Designing an antibody Fv against Vibrio ThiS

The target is ThiS from Vibrio, a small sulfur carrier protein of thiamine biosynthesis. The site lies across one face of its sheet, the neighbouring loops and its C-terminal tail.

Target sequence: MNIMVNEEVVLLDGVTSVSGLLTQLEIEINNIAITVNHTIVPHSCWDEFEINSGDQISLFQAIAGG

Starting Fv, with heavy (HC) and light (LC) chains: VH: QVQLQESGPGLVKPSETLSLTCTVSGGFSSGVVYLDGWIRQPPGKGLEWIGSIFAGEITFYNPSLKSRVTISVDTSKNQFSLKMNSMTAADTAVYYCARKEVQPIKSFRHVEGIGFQYWGQGTLVTVSS VL: QSALTQPPSVSGAPGQRVAISCTGSSANIGSGYGVHWYQQLPRTAPKLLIYGNSNRPSGVPDRFSGSQSGTSASLVITGLQPEDEADYFCQSDDVSLDMAVFGTGTKVTVL

Structure prediction before any mutation:
Amino acid sequence: MNIMVNEEVVLLDGVTSVSGLLTQLEIEINNIAITVNHTIVPHSCWDEFEINSGDQISLFQAIAGG
Amino acid sequence: QVQLQESGPGLVKPSETLSLTCTVSGGFSSGVVYLDGWIRQPPGKGLEWIGSIFAGEITFYNPSLKSRVTISVDTSKNQFSLKMNSMTAADTAVYYCARKEVQPIKSFRHVEGIGFQYWGQGTLVTVSS
Amino acid sequence: QSALTQPPSVSGAPGQRVAISCTGSSANIGSGYGVHWYQQLPRTAPKLLIYGNSNRPSGVPDRFSGSQSGTSASLVITGLQPEDEADYFCQSDDVSLDMAVFGTGTKVTVL
Repeated sequence: MNIMVNEEVVLLDGVTSVSGLLTQLEIEINNIAITVNHTIVPHSCWDEFEINSGDQISLFQAIAGG
Repeated sequence: QVQLQESGPGLVKPSETLSLTCTVSGGFSSGVVYLDGWIRQPPGKGLEWIGSIFAGEITFYNPSLKSRVTISVDTSKNQFSLKMNSMTAADTAVYYCARKEVQPIKSFRHVEGIGFQYWGQGTLVTVSS
Repeated sequence: QSALTQPPSVSGAPGQRVAISCTGSSANIGSGYGVHWYQQLPRTAPKLLIYGNSNRPSGVPDRFSGSQSGTSASLVITGLQPEDEADYFCQSDDVSLDMAVFGTGTKVTVL
């Protein structure tokens, strides 16, 4: 399926959740936030939140003091 | 334009808990992620970072204060809050809330330090009998 | 290190150049996250003046400049003006403590 990650088209195979997406992208989960279609998905929802074709995904990371 | 305003009691008795709320005009916008922080300044002294909360859930606390501090967000009210237990006279200070807008990472591992862009006007909290 | 070291005060006449040092360690200034500077006018909240060592937010005059080398940073004010009389604080993240660290503050006096 085709999705957008930080304005880039990404091709995924078999991904159905936020957790599955982050695993396929090999992204560390430390201090990361994610939005799906402009909605923040809390960490507690990552295993169950479904990713659909055409979804727009943004990744954010921060440090303690900005 | 983003504006921040602290609210809460100006006087707290020793051993009691401080509760402050920062109300943000311009709010939490769809698709925008924030780092929200609390910083204090004792009268005539420097700035001390208390803690920050990233994206409403990931917290960073000053190790010297961590045991008595909780920072939380209420996105439905465009607010974030500070709770500090066991207040003493040494905690008398002006308390500021501050905010940074966080940009999406471009290479999945880029972290960009910009500092706190927006500050409240500050609220004096006096700890006294 | 719970605070970055700054001189307590510096002074200059109008039009002169002043520099403010900010000294830390390899765990904070030397870690590469960037040093930020804040201006605090009397009885007001801090205002972001410089970020990421040397970048100016929109609306900050170009007479303010910043730099970082090793475990130290510097804020330079050229063409010093009366409205620059304020307290100035540096700020860095500390990777060993996972915290934000402010400098001790410097009062700039315009003579």

Numbering is sequential along each chain, and HC or LC marks the binder's residues. At the start, CDR-H1 lies near target H38 and I40, CDR-H2 reaches from target N31 to H43, and CDR-H3 runs along target L59 to Q61. Both chains surround the target's tail, I63 to G66.

All structures and binding effects described here are computed, and none has been measured. Each design is compared with the baseline, the best design up to that point.

1. HC F54->Y/I58->L/P104->A reduces predicted binding. In CDR-H2, the ring at HC 54 keeps target A33, F60 and A62 but leaves N31, I32 and Q61, while HC L58 keeps target N31 and loses H43. In CDR-H3, HC A104 touches target F60 as the proline did, but neighbouring HC 105 loses its backbone hydrogen bond with target L59. Looser packing may explain the result, though no one mutation can be blamed.

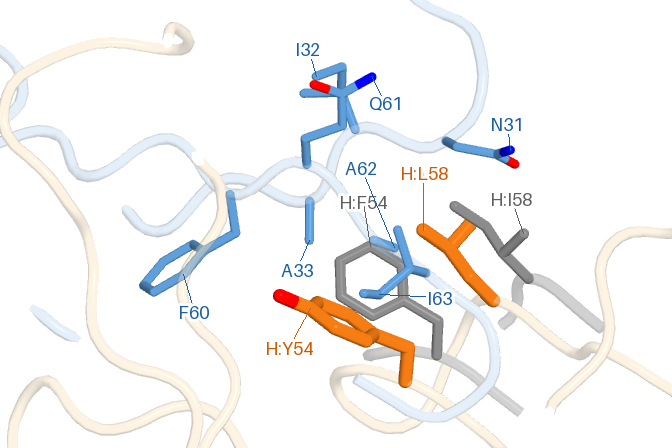
HC F54->Y/I58->L near target N31 to A33 and F60 to I63, with old side chains gray, new ones orange and target residues blue. The close-ups each come from a single predicted structure, whose polar contacts are dashed; some don't hold up in repeat predictions, and the text doesn't count them.

2. With HC F54->L/LC M99->E, predicted binding is unchanged. The smaller leucine keeps target A33, Q61 and A62 and gives up N31, I32 and F60, while other HC residues pick up target I32 and A62. This suggests that the patch can do without an aromatic ring. LC 99, in CDR-L3, only grazes target A64 as either residue.

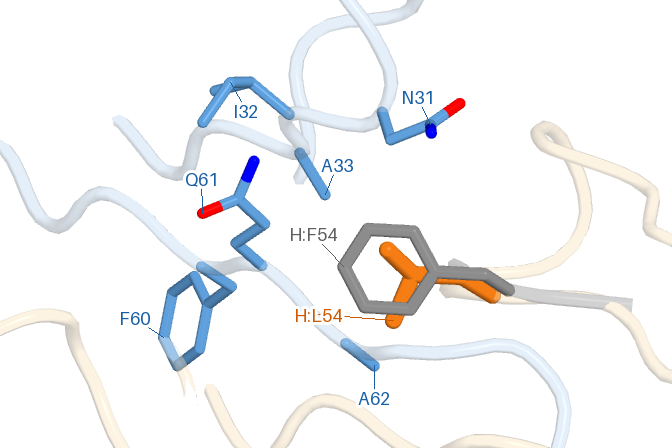
HC F54->L beside target N31 to A33 and F60 to A62.

3. HC G31->D/S52->N/V111->Q has a roughly neutral predicted effect. In CDR-H1, HC D31 rests against target H38 where the glycine made a backbone hydrogen bond. HC N52, in CDR-H2, preserves the serine's bond to the target A64 backbone. In CDR-H3, HC Q111 trades packing on target Q61 and I63 for a bond to the Q61 backbone. These exchanges may simply balance.

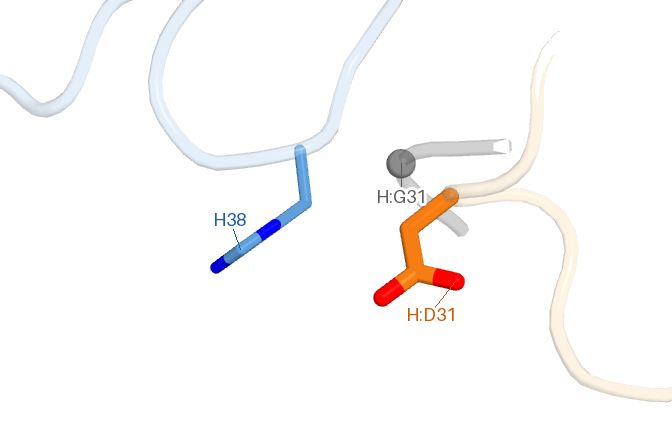
HC G31->D beside target H38.

4. For HC F54->Y/E57->T, predicted affinity is much lower. The model cannot place this Fv with confidence, so its new contacts are unknown. In the baseline, HC E57 of CDR-H2 lies against target P42 and H43 and hydrogen bonds to H43, including its backbone. A short, neutral threonine may be unable to do that job, but its effect cannot be separated from the tyrosine's.

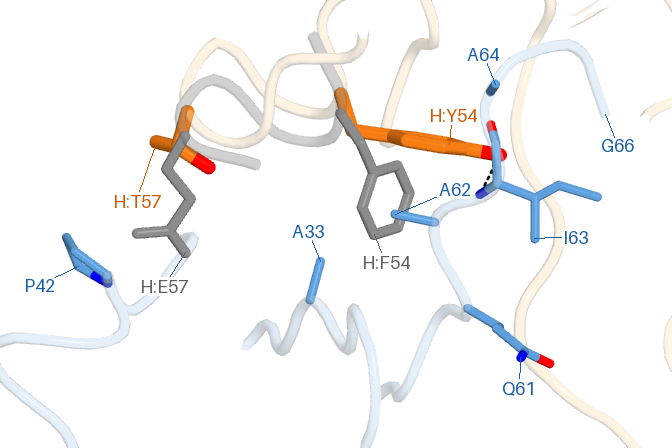
HC F54->Y/E57->T with target A33, P42, Q61 to A64 and G66.

5. HC R109->F/H110->M, in CDR-H3, leaves predicted binding about the same. The arginine's hydrogen bond to the backbone of target E26 disappears, as does the histidine's faint contact with target Q61. Neither hydrophobic replacement settles on the target, so these side chains probably contribute little in this baseline.

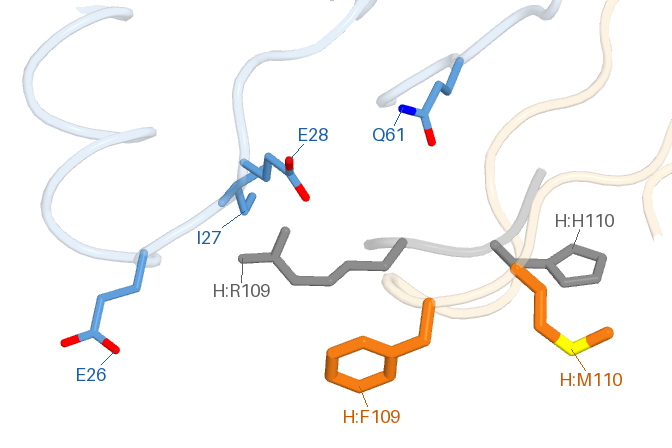
HC R109->F/H110->M near target E26, I27, E28 and Q61.

6. HC S30->N/A55->L/F116->W is expected to hurt binding. HC 30, in CDR-H1, stays at the margin of target H38. HC L55, in CDR-H2, now presses on target A33, and HC W116, in CDR-H3, keeps the packing on target G65 and adds a hydrogen bond to its backbone. However, HC E57 loses its bonds to target H43, and HC F54 leaves target F60. The added bulk may displace CDR-H2, at a cost that the new contacts do not repay.

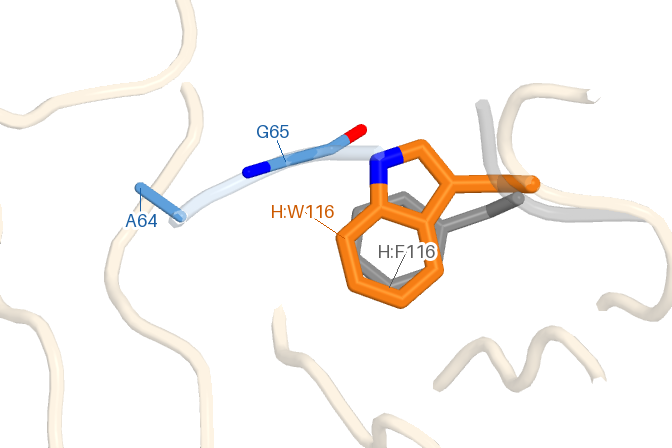
HC F116->W beside target A64 and G65.

7. Predicted binding is unchanged by HC S30->T/LC D98->S. Before and after, HC 30 only brushes target H38, and LC 98, in CDR-L3, only brushes target A64. Side chains this peripheral presumably have little to gain or lose.

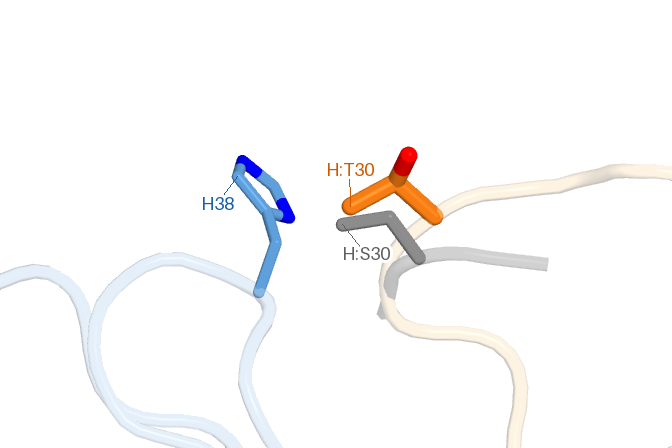
HC S30->T beside target H38.

8. HC S52->I/F60->Y, in CDR-H2, makes little difference to predicted affinity. Isoleucine has no hydroxyl to bond to the target A64 backbone and packs against that residue instead. HC Y60 keeps target A64 but loses N31 and I63. Nonpolar contact at A64 may make up for the missing hydrogen bond.

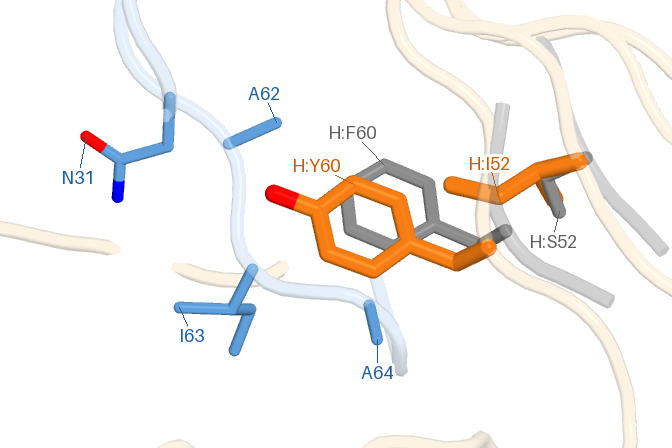
HC F60->Y/S52->I near target N31 and A62 to A64.

9. HC G31->N/F116->N is expected neither to help nor to hurt. Like the earlier aspartate, HC N31 leans on target H38 in place of the backbone bond. HC N116 loses the ring's contact with target G65, but LC H36 and LC D93 make new contacts with target G65 and G66. The light chain may be compensating.

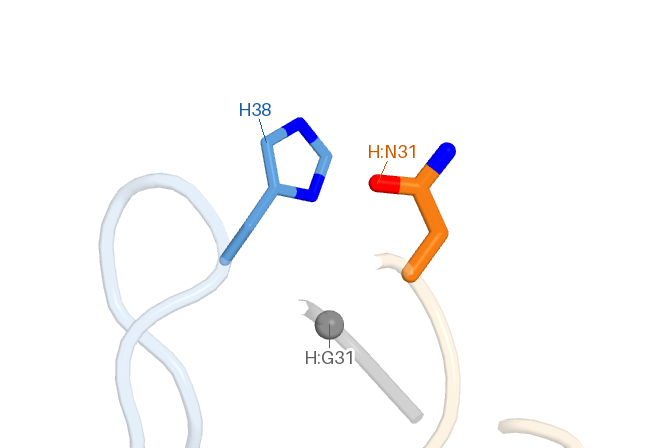
HC G31->N beside target H38.

10. The predicted effect of HC F60->E/P104->D is negative. HC F60 covered target N31, I63 and A64, whereas the glutamate hardly reaches G65. HC D104 keeps target F60 and adds N6, but places its negative charge close to target E7. Hydrogen bonds from HC S52 and HC I114 to the tail also vanish. Lost hydrophobic cover and charge repulsion are both plausible causes.

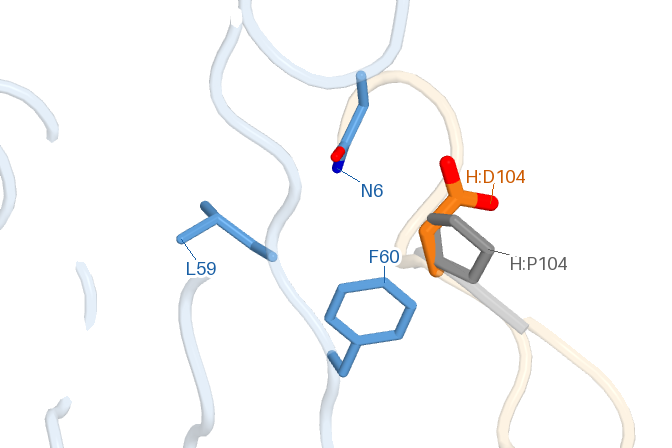
HC P104->D near target N6, L59 and F60.

11. With HC I105->A/F108->Y, in CDR-H3, predicted binding is improved. HC A105 retains the backbone hydrogen bond to target N6 but gives up the isoleucine's packing on target L59 to Q61 and its backbone bond with L59. HC Y108 covers the same hydrophobic patch as the phenylalanine: target V5, I27 and L59. Elsewhere the Fv gains contacts with target A62, A64 and G66. The local contacts do not explain the gain, though a smaller residue may let the loop settle better. Both mutations enter the baseline.

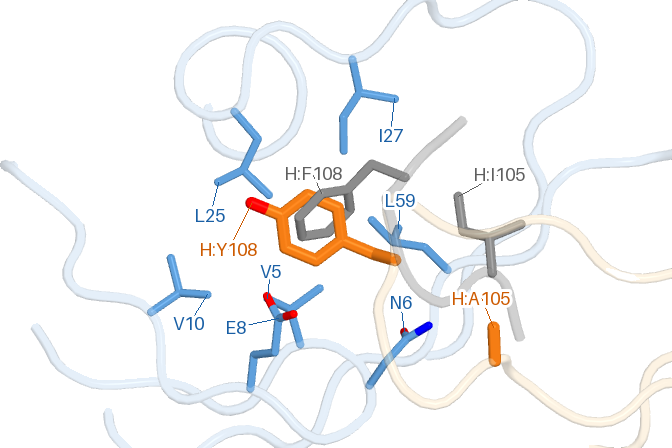
HC F108->Y/I105->A near target V5, N6, E8, V10, L25, I27 and L59.

12. HC L35->I/K100->G/H110->L gives higher predicted affinity. At HC 35, in CDR-H1, contact shifts from target A64 and G65 to the terminal G66. HC 100 and HC 110, in CDR-H3, have no lasting target contact in the baseline or afterwards. HC Y108 and HC R109 now reach target L25, and HC I114 packs on target G66 as LC H36 releases it. The benefit may come indirectly, through the shape of CDR-H3. All three mutations are carried forward.

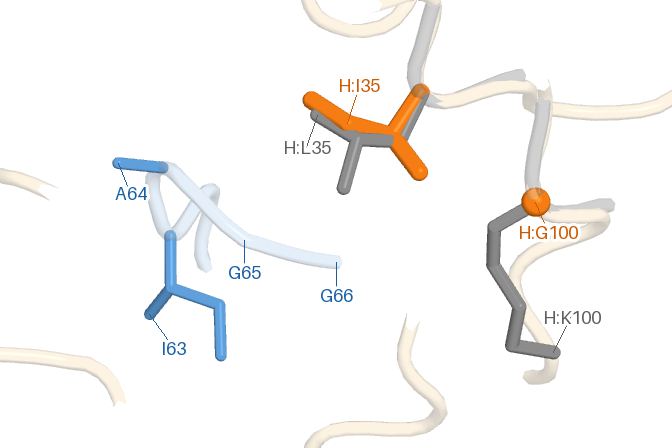
HC L35->I/K100->G near target I63 to G66.

13. HC G31->S/F54->Y is expected to help. HC 31, already only loosely near target T35, H38 and I40, now just skims H38. HC Y54 packs on target A33, F60 and A62, as the phenylalanine does in this baseline. Hydrogen bonds to target L25 and G66 are lost, so the contacts leave the gain unexplained. The same tyrosine appears in designs 1 and 4, so its effect may depend on the accompanying residues. This pair joins the baseline.

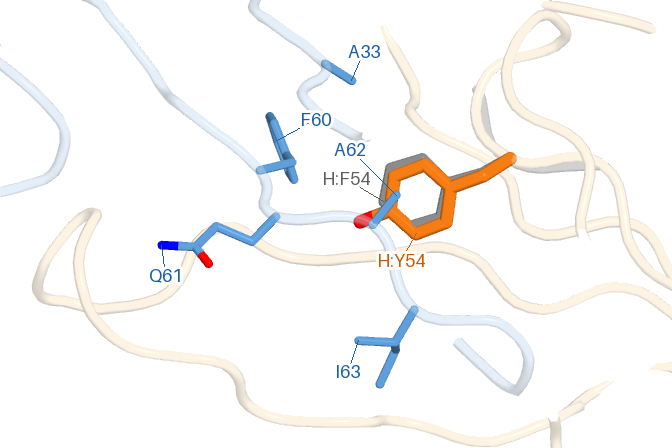
HC F54->Y beside target A33 and F60 to I63.

14. Predicted binding is sharply reduced by HC S107->R/G113->I/LC D93->N. In CDR-H3, HC S107 hydrogen bonded to target E8, but the arginine misses it despite its opposite charge and only grazes target N6. HC I113 presses on target I63 and G66, which the glycine scarcely touched. LC N93, in CDR-L3, keeps the bond to the target G65 backbone but loses the aspartate's bond to A64 and packing on I63. Backbone bonds to target E7 and I40 also break, suggesting a wider shift, perhaps from crowding at the tail.

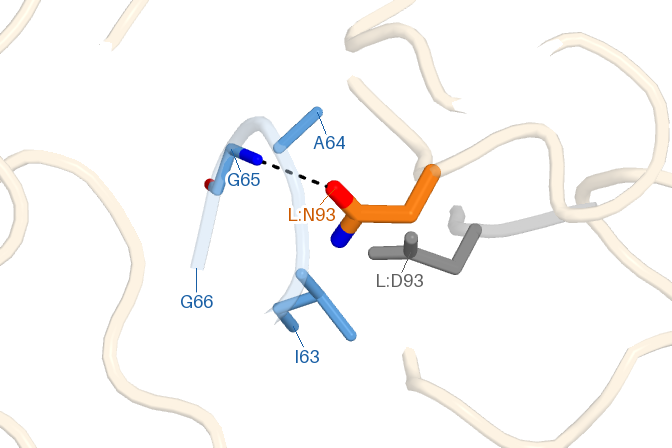
LC D93->N beside target I63 to G66.

15. HC V33->W/LC A100->S has a strongly negative predicted effect. HC V33, in CDR-H1, touches both target I40 and F60, while the much larger tryptophan holds only F60. LC S100, in CDR-L3, moves into firmer contact with target A64. Backbone hydrogen bonds from HC S30 to target I40 and from HC Y108 to target Q61 are lost. The tryptophan may be too large for this space, although the serine could also contribute.

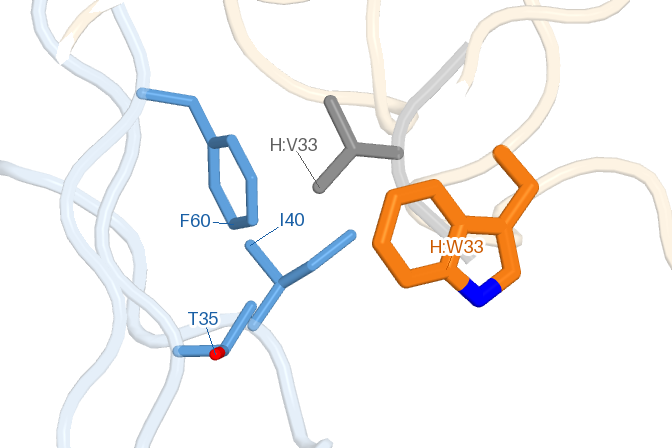
HC V33->W near target T35, I40 and F60.

16. For HC S31->A/Y108->L/G113->R, predicted affinity is far lower. HC A31 loses the light contact with target H38. HC Y108 spanned target V5, E8, L25, I27 and L59 and made a backbone hydrogen bond to Q61, but leucine retains only V5. HC R113 pushes against target I63 and G66, and backbone bonds to target N6, E7 and I40 disappear. Both the uncovered patch and the bulk at HC 113 probably matter.

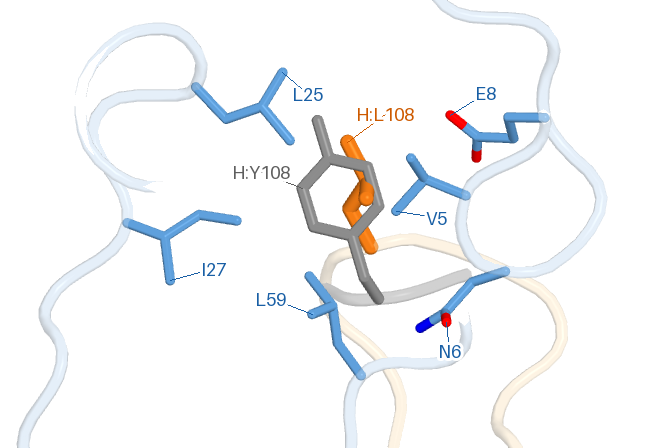
HC Y108->L near target V5, N6, E8, L25, I27 and L59.

The best overall is design 13, which carries HC G31->S/L35->I/F54->Y/K100->G/I105->A/F108->Y/H110->L and the original light chain. Its predicted binding is much better than that of the starting Fv, and its interface is modelled with confidence.

Final sequence: VH: QVQLQESGPGLVKPSETLSLTCTVSGGFSSSVVYIDGWIRQPPGKGLEWIGSIYAGEITFYNPSLKSRVTISVDTSKNQFSLKMNSMTAADTAVYYCARGEVQPAKSYRLVEGIGFQYWGQGTLVTVSS VL: QSALTQPPSVSGAPGQRVAISCTGSSANIGSGYGVHWYQQLPRTAPKLLIYGNSNRPSGVPDRFSGSQSGTSASLVITGLQPEDEADYFCQSDDVSLDMAVFGTGTKVTVL

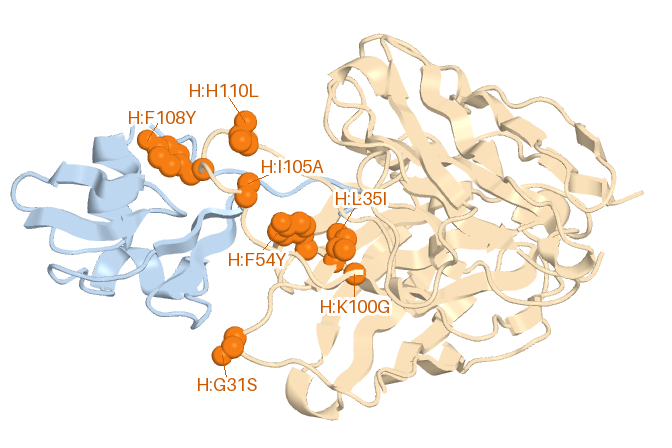
The final complex, with the target pale blue, the binder pale orange and side chains that differ from the start as orange spheres.

The predictions favor a binder that covers the target's hydrophobic patches while hydrogen bonding to its exposed backbone. An aromatic ring at HC 108 suits target V5, L25, I27 and L59. Small residues at HC 105 and HC 107 accompany bonds to target N6 through E8, with HC R109 forming a salt bridge to E8. Target A33, F60 and A62 accept a ring or leucine at HC 54, and target I40 and F60 suit a compact valine at HC 33. The favored designs also keep glutamate at HC 57 for target H43, and hold the tail with an aromatic HC 60, HC I35, HC I114 and hydrogen bonds from LC Q91 and LC D93.

The predictions argue against bulk at HC 33 or HC 113, a smaller residue at HC 108, a shortened HC 57, arginine at HC 107, and acidic residues at HC 60 or at HC 104 near target E7. Each warning comes from mutations made in combination, so it applies more firmly to the combination than to any one residue.